The target is a DUF1830 domain-containing protein from Cyanophyceae.

Target sequence: MNSLSSQASPKNLCCYVNSTRHIQIARIIDVPNWYFERVVFPGERLMFEAPLEAHLEIHTGSMASAILMDTIPCERLRVRSSVSAASL

Starting minibinder sequence: GIVLSIEELKRLVRKYRRKFLRLWRFMVRRLKENGLDLEEYKEDVLLYIVYELLSEEIPDPREATRVALNSLRNIDEDEFWEWVKEEAKEGQ

The two are predicted to dock like this:
Amino acid sequence: MNSLSSQASPKNLCCYVNSTRHIQIARIIDVPNWYFERVVFPGERLMFEAPLEAHLEIHTGSMASAILMDTIPCERLRVRSSVSAASL
Amino acid sequence: GIVLSIEELKRLVRKYRRKFLRLWRFMVRRLKENGLDLEEYKEDVLLYIVYELLSEEIPDPREATRVALNSLRNIDEDEFWEWVKEEAKEGQ
Repeated sequence: MNSLSSQASPKNLCCYVNSTRHIQIARIIDVPNWYFERVVFPGERLMFEAPLEAHLEIHTGSMASAILMDTIPCERLRVRSSVSAASL
Repeated sequence: GIVLSIEELKRLVRKYRRKFLRLWRFMVRRLKENGLDLEEYKEDVLLYIVYELLSEEIPDPREATRVALNSLRNIDEDEFWEWVKEEAKEGQ
């Protein structure tokens, strides 16, 4: 059982792309003692480091987007190392 | 749920005037840097500002977003937009 949370969770490089035509607010608030917020303009790529267990919340200016506004596990946003791909 | 009138939104802007001015200047700069027209993005700008000001009083970002959206949809948004632009000029 890997429950050793006594050490800081390692941060990984993540990438989020705002593929909408709306300005978005990207926010991580579920990591103790750590706060992240960035405004992501239409078509922008947001590069950031976060623990993979963290969730990126997206807030947009659409009622449909507000209902569908979700949390995205940073693990799904992780930038994969090209070294791993080269070892095939 | 919570829905603010246009007068309540104006009071919110004035209550957090220093933060409002910082948010406004940030959005104007970023829109310019991205080649985006301020008037075309007025709805996004208003939502961002109202959301960020509401988060001083509503810690849940999903609730703050919902309140901002519902409030902006129930007012004369063009009237509020013109007022916000004028309020932003009053940095004496």

Every effect described here rests on a computed assessment of a predicted structure, so neither structures nor outcomes are measurements.

## N34W, D44N and E52S

What happens when the binder takes N34W in helix 2 with D44N and E52S in helix 3?

Predicted affinity decreases, and the starting sequence remains the working design. Originally, N34 rests against target F41, D44 hydrogen-bonds to the backbone of target I23, and E52 lies near the like-charged target E37. The mutant cannot be placed reliably on the target, and no single replacement can be blamed.

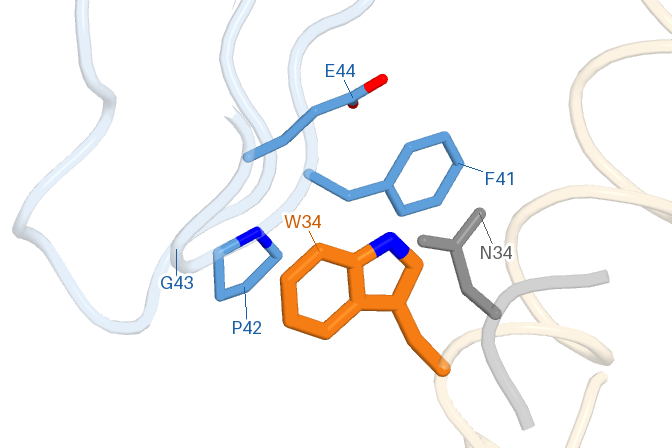
N34W is shown near target F41, P42 and E44, with the old side chain gray, the new one orange and target residues blue. Only one of the repeated predictions is pictured each time, with dashes for its possible hydrogen bonds; the discussion ignores those that don't recur across predictions.

## R30K

Can lysine stand in for arginine in helix 2, as R30K?

The replacement is predicted to be deleterious. R30 lies against target F41 and forms a salt bridge with target E44. The mutant's pose is uncertain, but since lysine keeps the charge, arginine's reach and flat guanidinium group may matter.

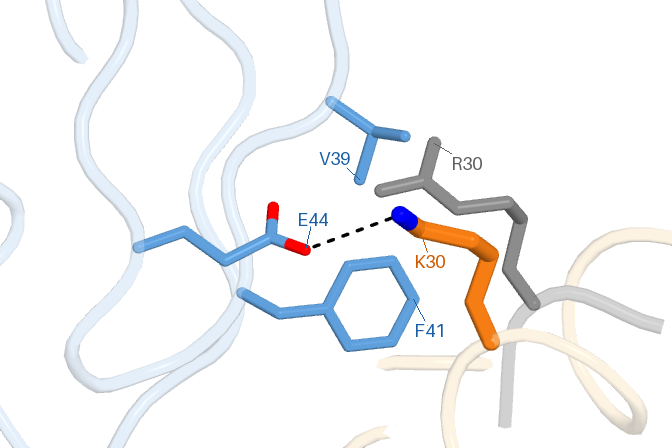
R30K is shown with target V39, F41 and E44.

## R73L

How does R73L in helix 4 fare?

The modelled interface deteriorates sharply. R73 only grazes target M63, and the mutant has no dependable pose, so the contacts do not explain a loss this large.

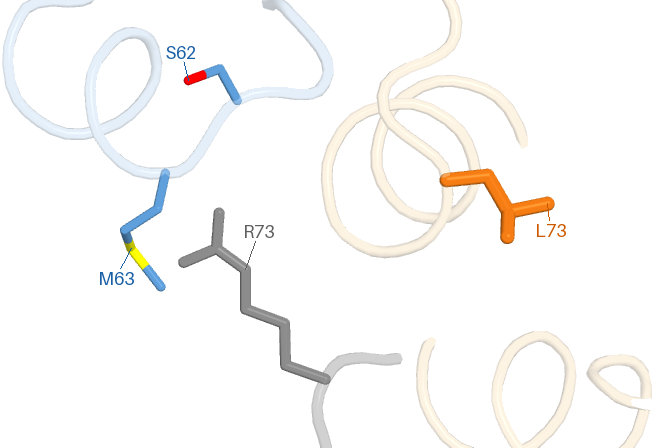
R73L, overlaid on the working design's pose, appears beside target S62 and M63.

## D44F

What does an aromatic ring in helix 3, D44F, do?

This mutant is expected to be a weaker binder. Its placement is unresolved, but phenylalanine cannot reproduce the hydrogen bond from D44 to the backbone of target I23, and its bulk may suit that loop poorly.

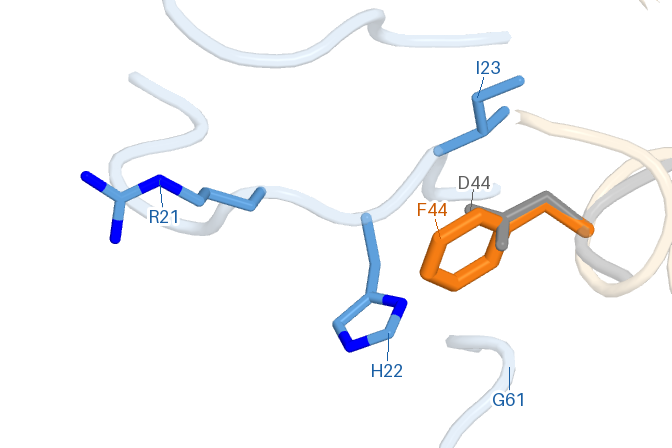
D44F, laid onto the working design's pose, is drawn with target R21, H22, I23 and G61.

## R30M

What about a long, uncharged side chain, R30M?

Predicted affinity falls, and no trustworthy pose emerges. Methionine could in principle cover target F41, but it cannot form the salt bridge with target E44. Together with R30K, this suggests that the site favors both arginine's shape and its charge.

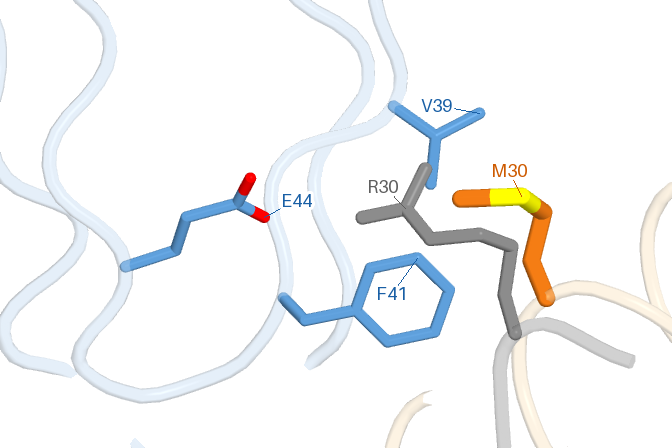
R30M appears alongside target V39, F41 and E44.

## L31A

What follows from shortening a helix 2 leucine with L31A?

The modelled interface deteriorates. L31 is one of several binder residues gathered around target F41. Alanine probably leaves that ring less covered, although the mutant's pose is too uncertain to confirm it.

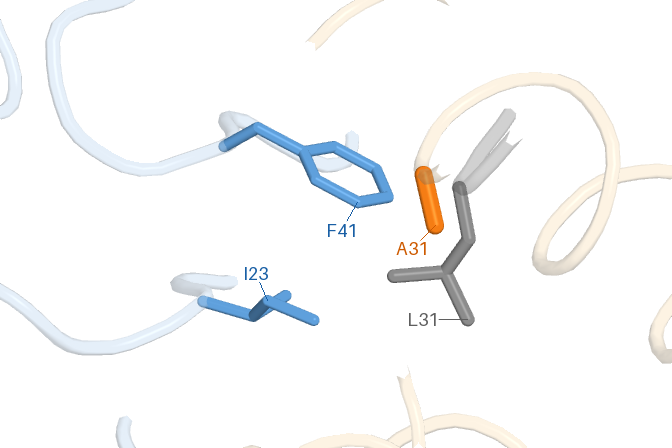
L31A is drawn with target I23 and F41.

## I6M, N34L and E52M

How do I6M, N34L and E52M, in helices 1, 2 and 3, act together?

The combination is predicted to be neutral and is not kept. Position 6 has no consistent target contact with either side chain. L34 touches target F41 as asparagine does, and binder F26 now reaches that ring too. M52 removes a negative charge near target E37 but makes little contact.

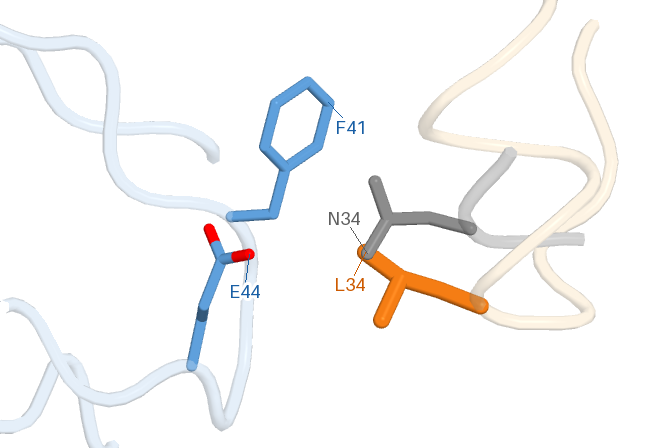
N34L is shown beside target F41 and E44.

## D44V

Does a compact hydrophobic residue, D44V, suit helix 3?

Predicted affinity decreases steeply, and the mutant finds no reliable placement. Like phenylalanine, valine has no side-chain group to bond with the backbone of target I23. Losses with both a small and a large nonpolar residue point to a need for aspartate's polar chemistry.

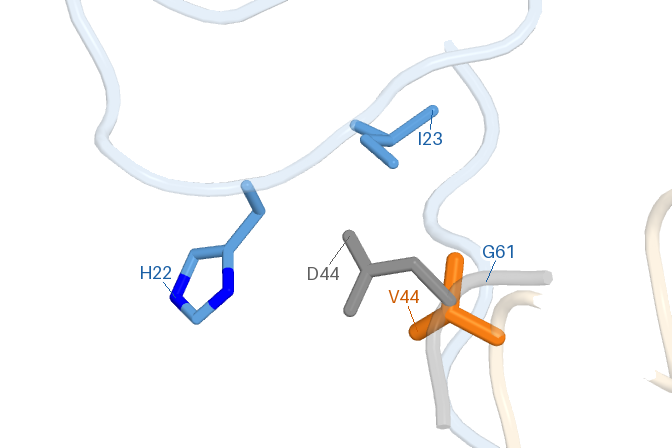
D44V appears with target H22, I23 and G61.

## Y41W

What comes of exchanging one aromatic for another in helix 3, Y41W?

A weaker binder is expected. Y41 sits against target I23 and P42. The larger indole may fit this loop surface less well, though there is no dependable pose to check.

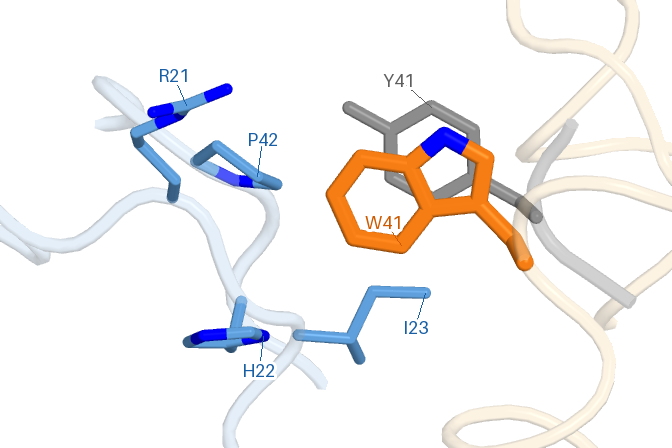
Y41W is drawn among target R21, H22, I23 and P42.

## L47F

How does the binder respond to L47F in helix 3?

The modelled interface improves greatly, and this mutant becomes the working design. L47 contacts only target G61, whereas F47 spreads across target H59, T60 and G61. Glycine leaves the neighboring backbone accessible, which plausibly gives a flat ring a good surface to lie on.

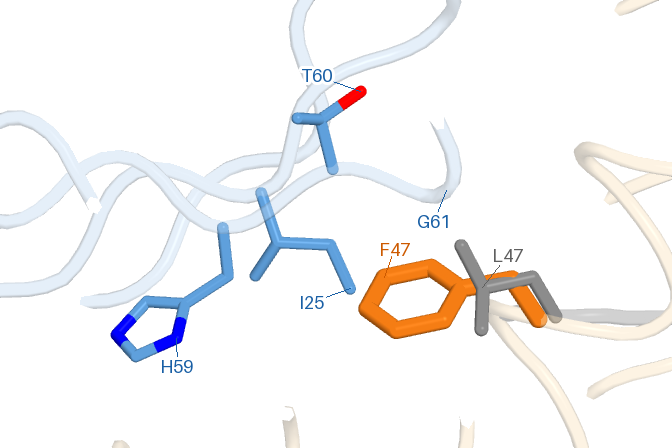
L47F is shown with target I25, H59, T60 and G61.

## R30M, L31F and F47Y

What if R30M and L31F in helix 2 accompany F47Y?

The set is predicted to be strongly deleterious and is dropped. It removes the charge that pairs with target E44, alters two residues on target F41, and adds a hydroxyl to the ring beside target G61. R30M is unfavorable alone and may contribute, but the pose is uncertain and the three effects cannot be separated.

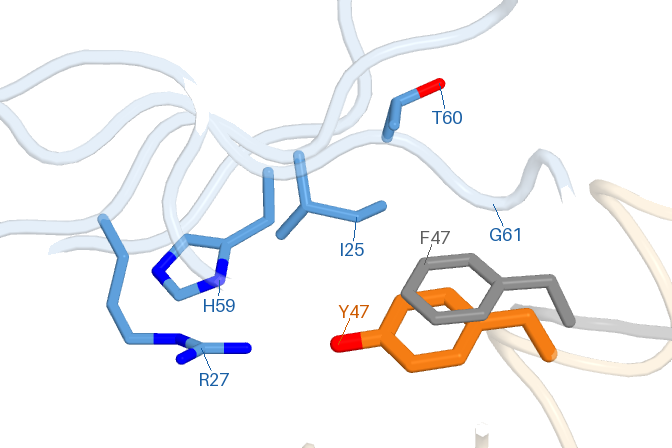
F47Y appears with target I25, R27, H59, T60 and G61.

## M27L

Can leucine take methionine's place in helix 2, as M27L?

Predicted affinity decreases, so M27 stays. Methionine reaches both target I23 and F41, while leucine only brushes F41, and binder L36 loses its contact with that ring too. The branched side chain may fit awkwardly here.

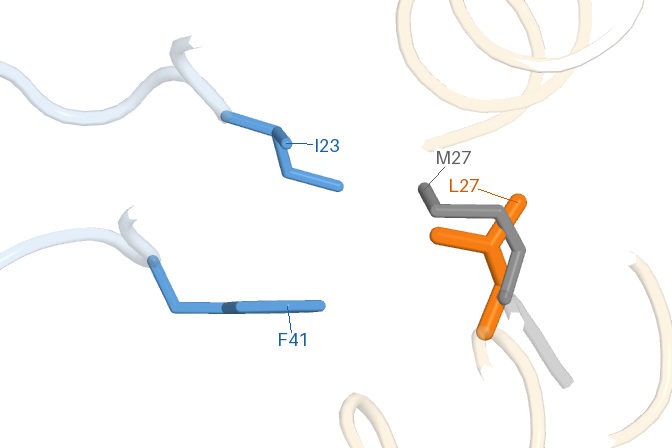
M27L is drawn beside target I23 and F41.

## S55K

What is the effect of a positive charge in helix 3, S55K?

It is predicted to be beneficial and joins the working design. Serine scarcely reaches target R27, whereas lysine hydrogen-bonds to target Y35 and forms a salt bridge with target E37, so its length and charge probably account for the gain. Binder T65 also switches its hydrogen bond from target H59 to R27, and binder R62 loses contact with target M69.

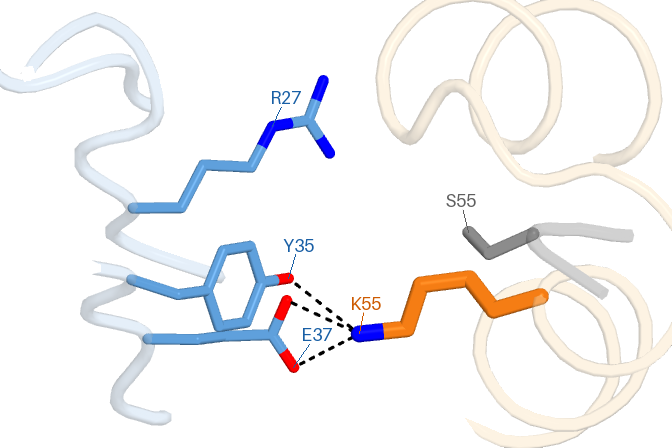
S55K is shown with target R27, Y35 and E37.

## N34L, E52K and L69R

Where do N34L and E52K lead when combined with L69R in helix 4?

Predicted affinity increases, and all three are carried forward. L34 stays on target F41, and K52 turns a likely repulsion from target E37 into a salt bridge. Position 69 trades packing against target G61 for a hydrogen bond to the backbone of target T60.

Elsewhere, binder F26 gains contact with target F41, binder L31 reaches target I23, and binder D44 bonds to the backbone of target G61. The charge reversal is an appealing explanation, but no mutant isolates it.

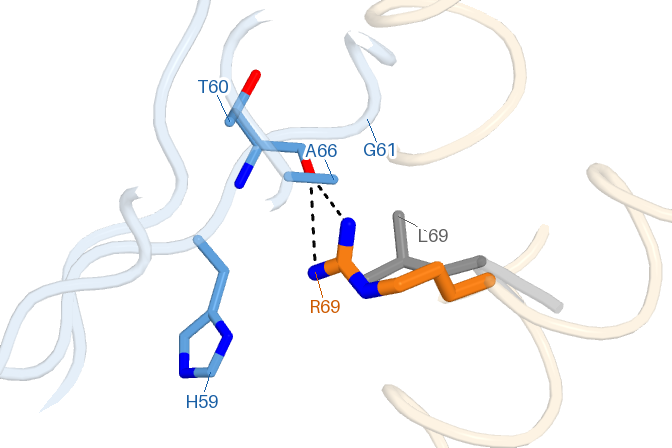
L69R appears near target H59, T60, G61 and A66.

## L31F, L36A and Y51Q

What results from L31F in helix 2, L36A in the following loop and Y51Q in helix 3?

The mutant is expected to be a much weaker binder and is set aside. F31 still touches target I23 and F41, but A36 loses leucine's contact with target P42. Q51 keeps tyrosine's contacts with target I25 and R27 while giving up its packing and hydrogen bond with target E37.

Binder M27 and Y41 also lose contact with target I23, Y41 loses a bond to the backbone of target R21, and binder K55 sits near the like-charged target R27. The cost may be spread over several sites.

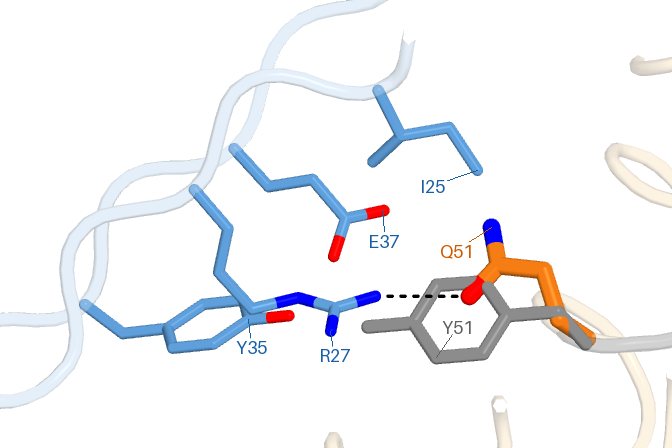
Y51Q is drawn with target I25, R27, Y35 and E37.

## L12I, M27S and K52M

How does L12I in helix 1 fare alongside M27S and K52M?

Predicted affinity is essentially unchanged, and the working design stands. Position 12 makes no regular target contact either way. S27 loses target I23 and only skims F41, while M52 gives up the salt bridge with target E37. Binder D44 bonds to target H22 in place of G61, and binder L31 and P61 lose target I23 and I29, respectively. The contacts do not explain why these losses are tolerated, especially given the result for M27L.

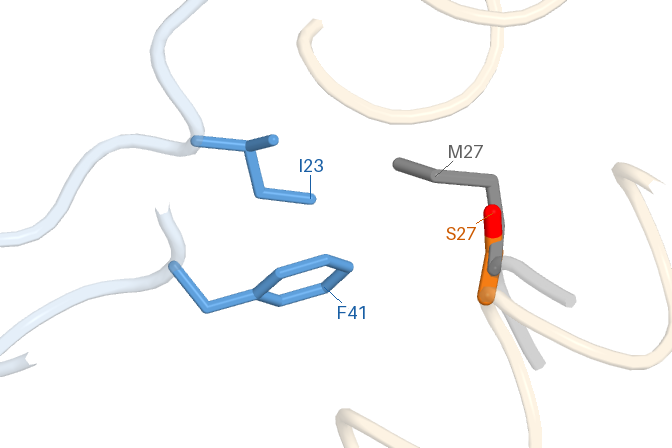
M27S is shown next to target I23 and F41.

## The overall picture

Which design ranks highest?

It carries N34L, L47F, E52K, S55K and L69R. Its interface is modelled with confidence, and it is expected to be a much stronger binder than the start.

Final sequence: GIVLSIEELKRLVRKYRRKFLRLWRFMVRRLKELGLDLEEYKEDVLFYIVYKLLKEEIPDPREATRVARNSLRNIDEDEFWEWVKEEAKEGQ

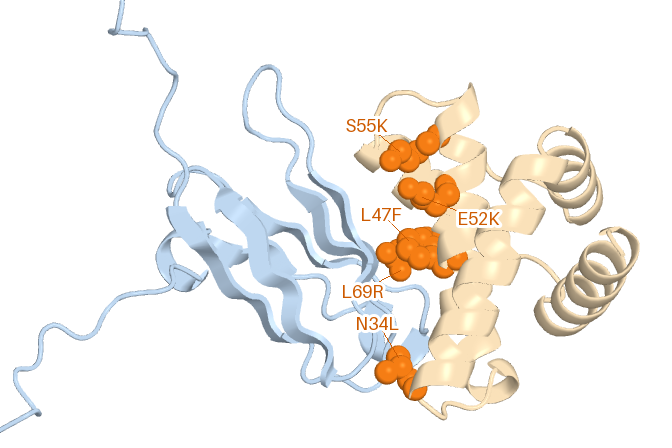
The whole final complex shows the target in pale blue and the binder in pale orange, with side chains that differ from the start as orange spheres.

What does this target want from a binder?

The predictions favor hydrophobic cover for target I23, F41 and P42, supplied by binder F26, M27, L31, L34, L36 and Y41, with R30 adding a salt bridge to target E44. They favor phenylalanine at binder position 47, across target H59 to G61, which gives the largest gain from one replacement, and aspartate at 44 for bonding to the target's backbone. Around target E37, lysine at binder position 55 has direct support, while K52 and Y51 are supported only by combined changes, as is binder R69 near target T60.

The predictions disfavor nonpolar replacements for binder D44, lysine or methionine at 30, alanine at 31, tryptophan at 41 and leucine at 27. They also favor keeping binder R73 over leucine, even though it makes little contact with the target.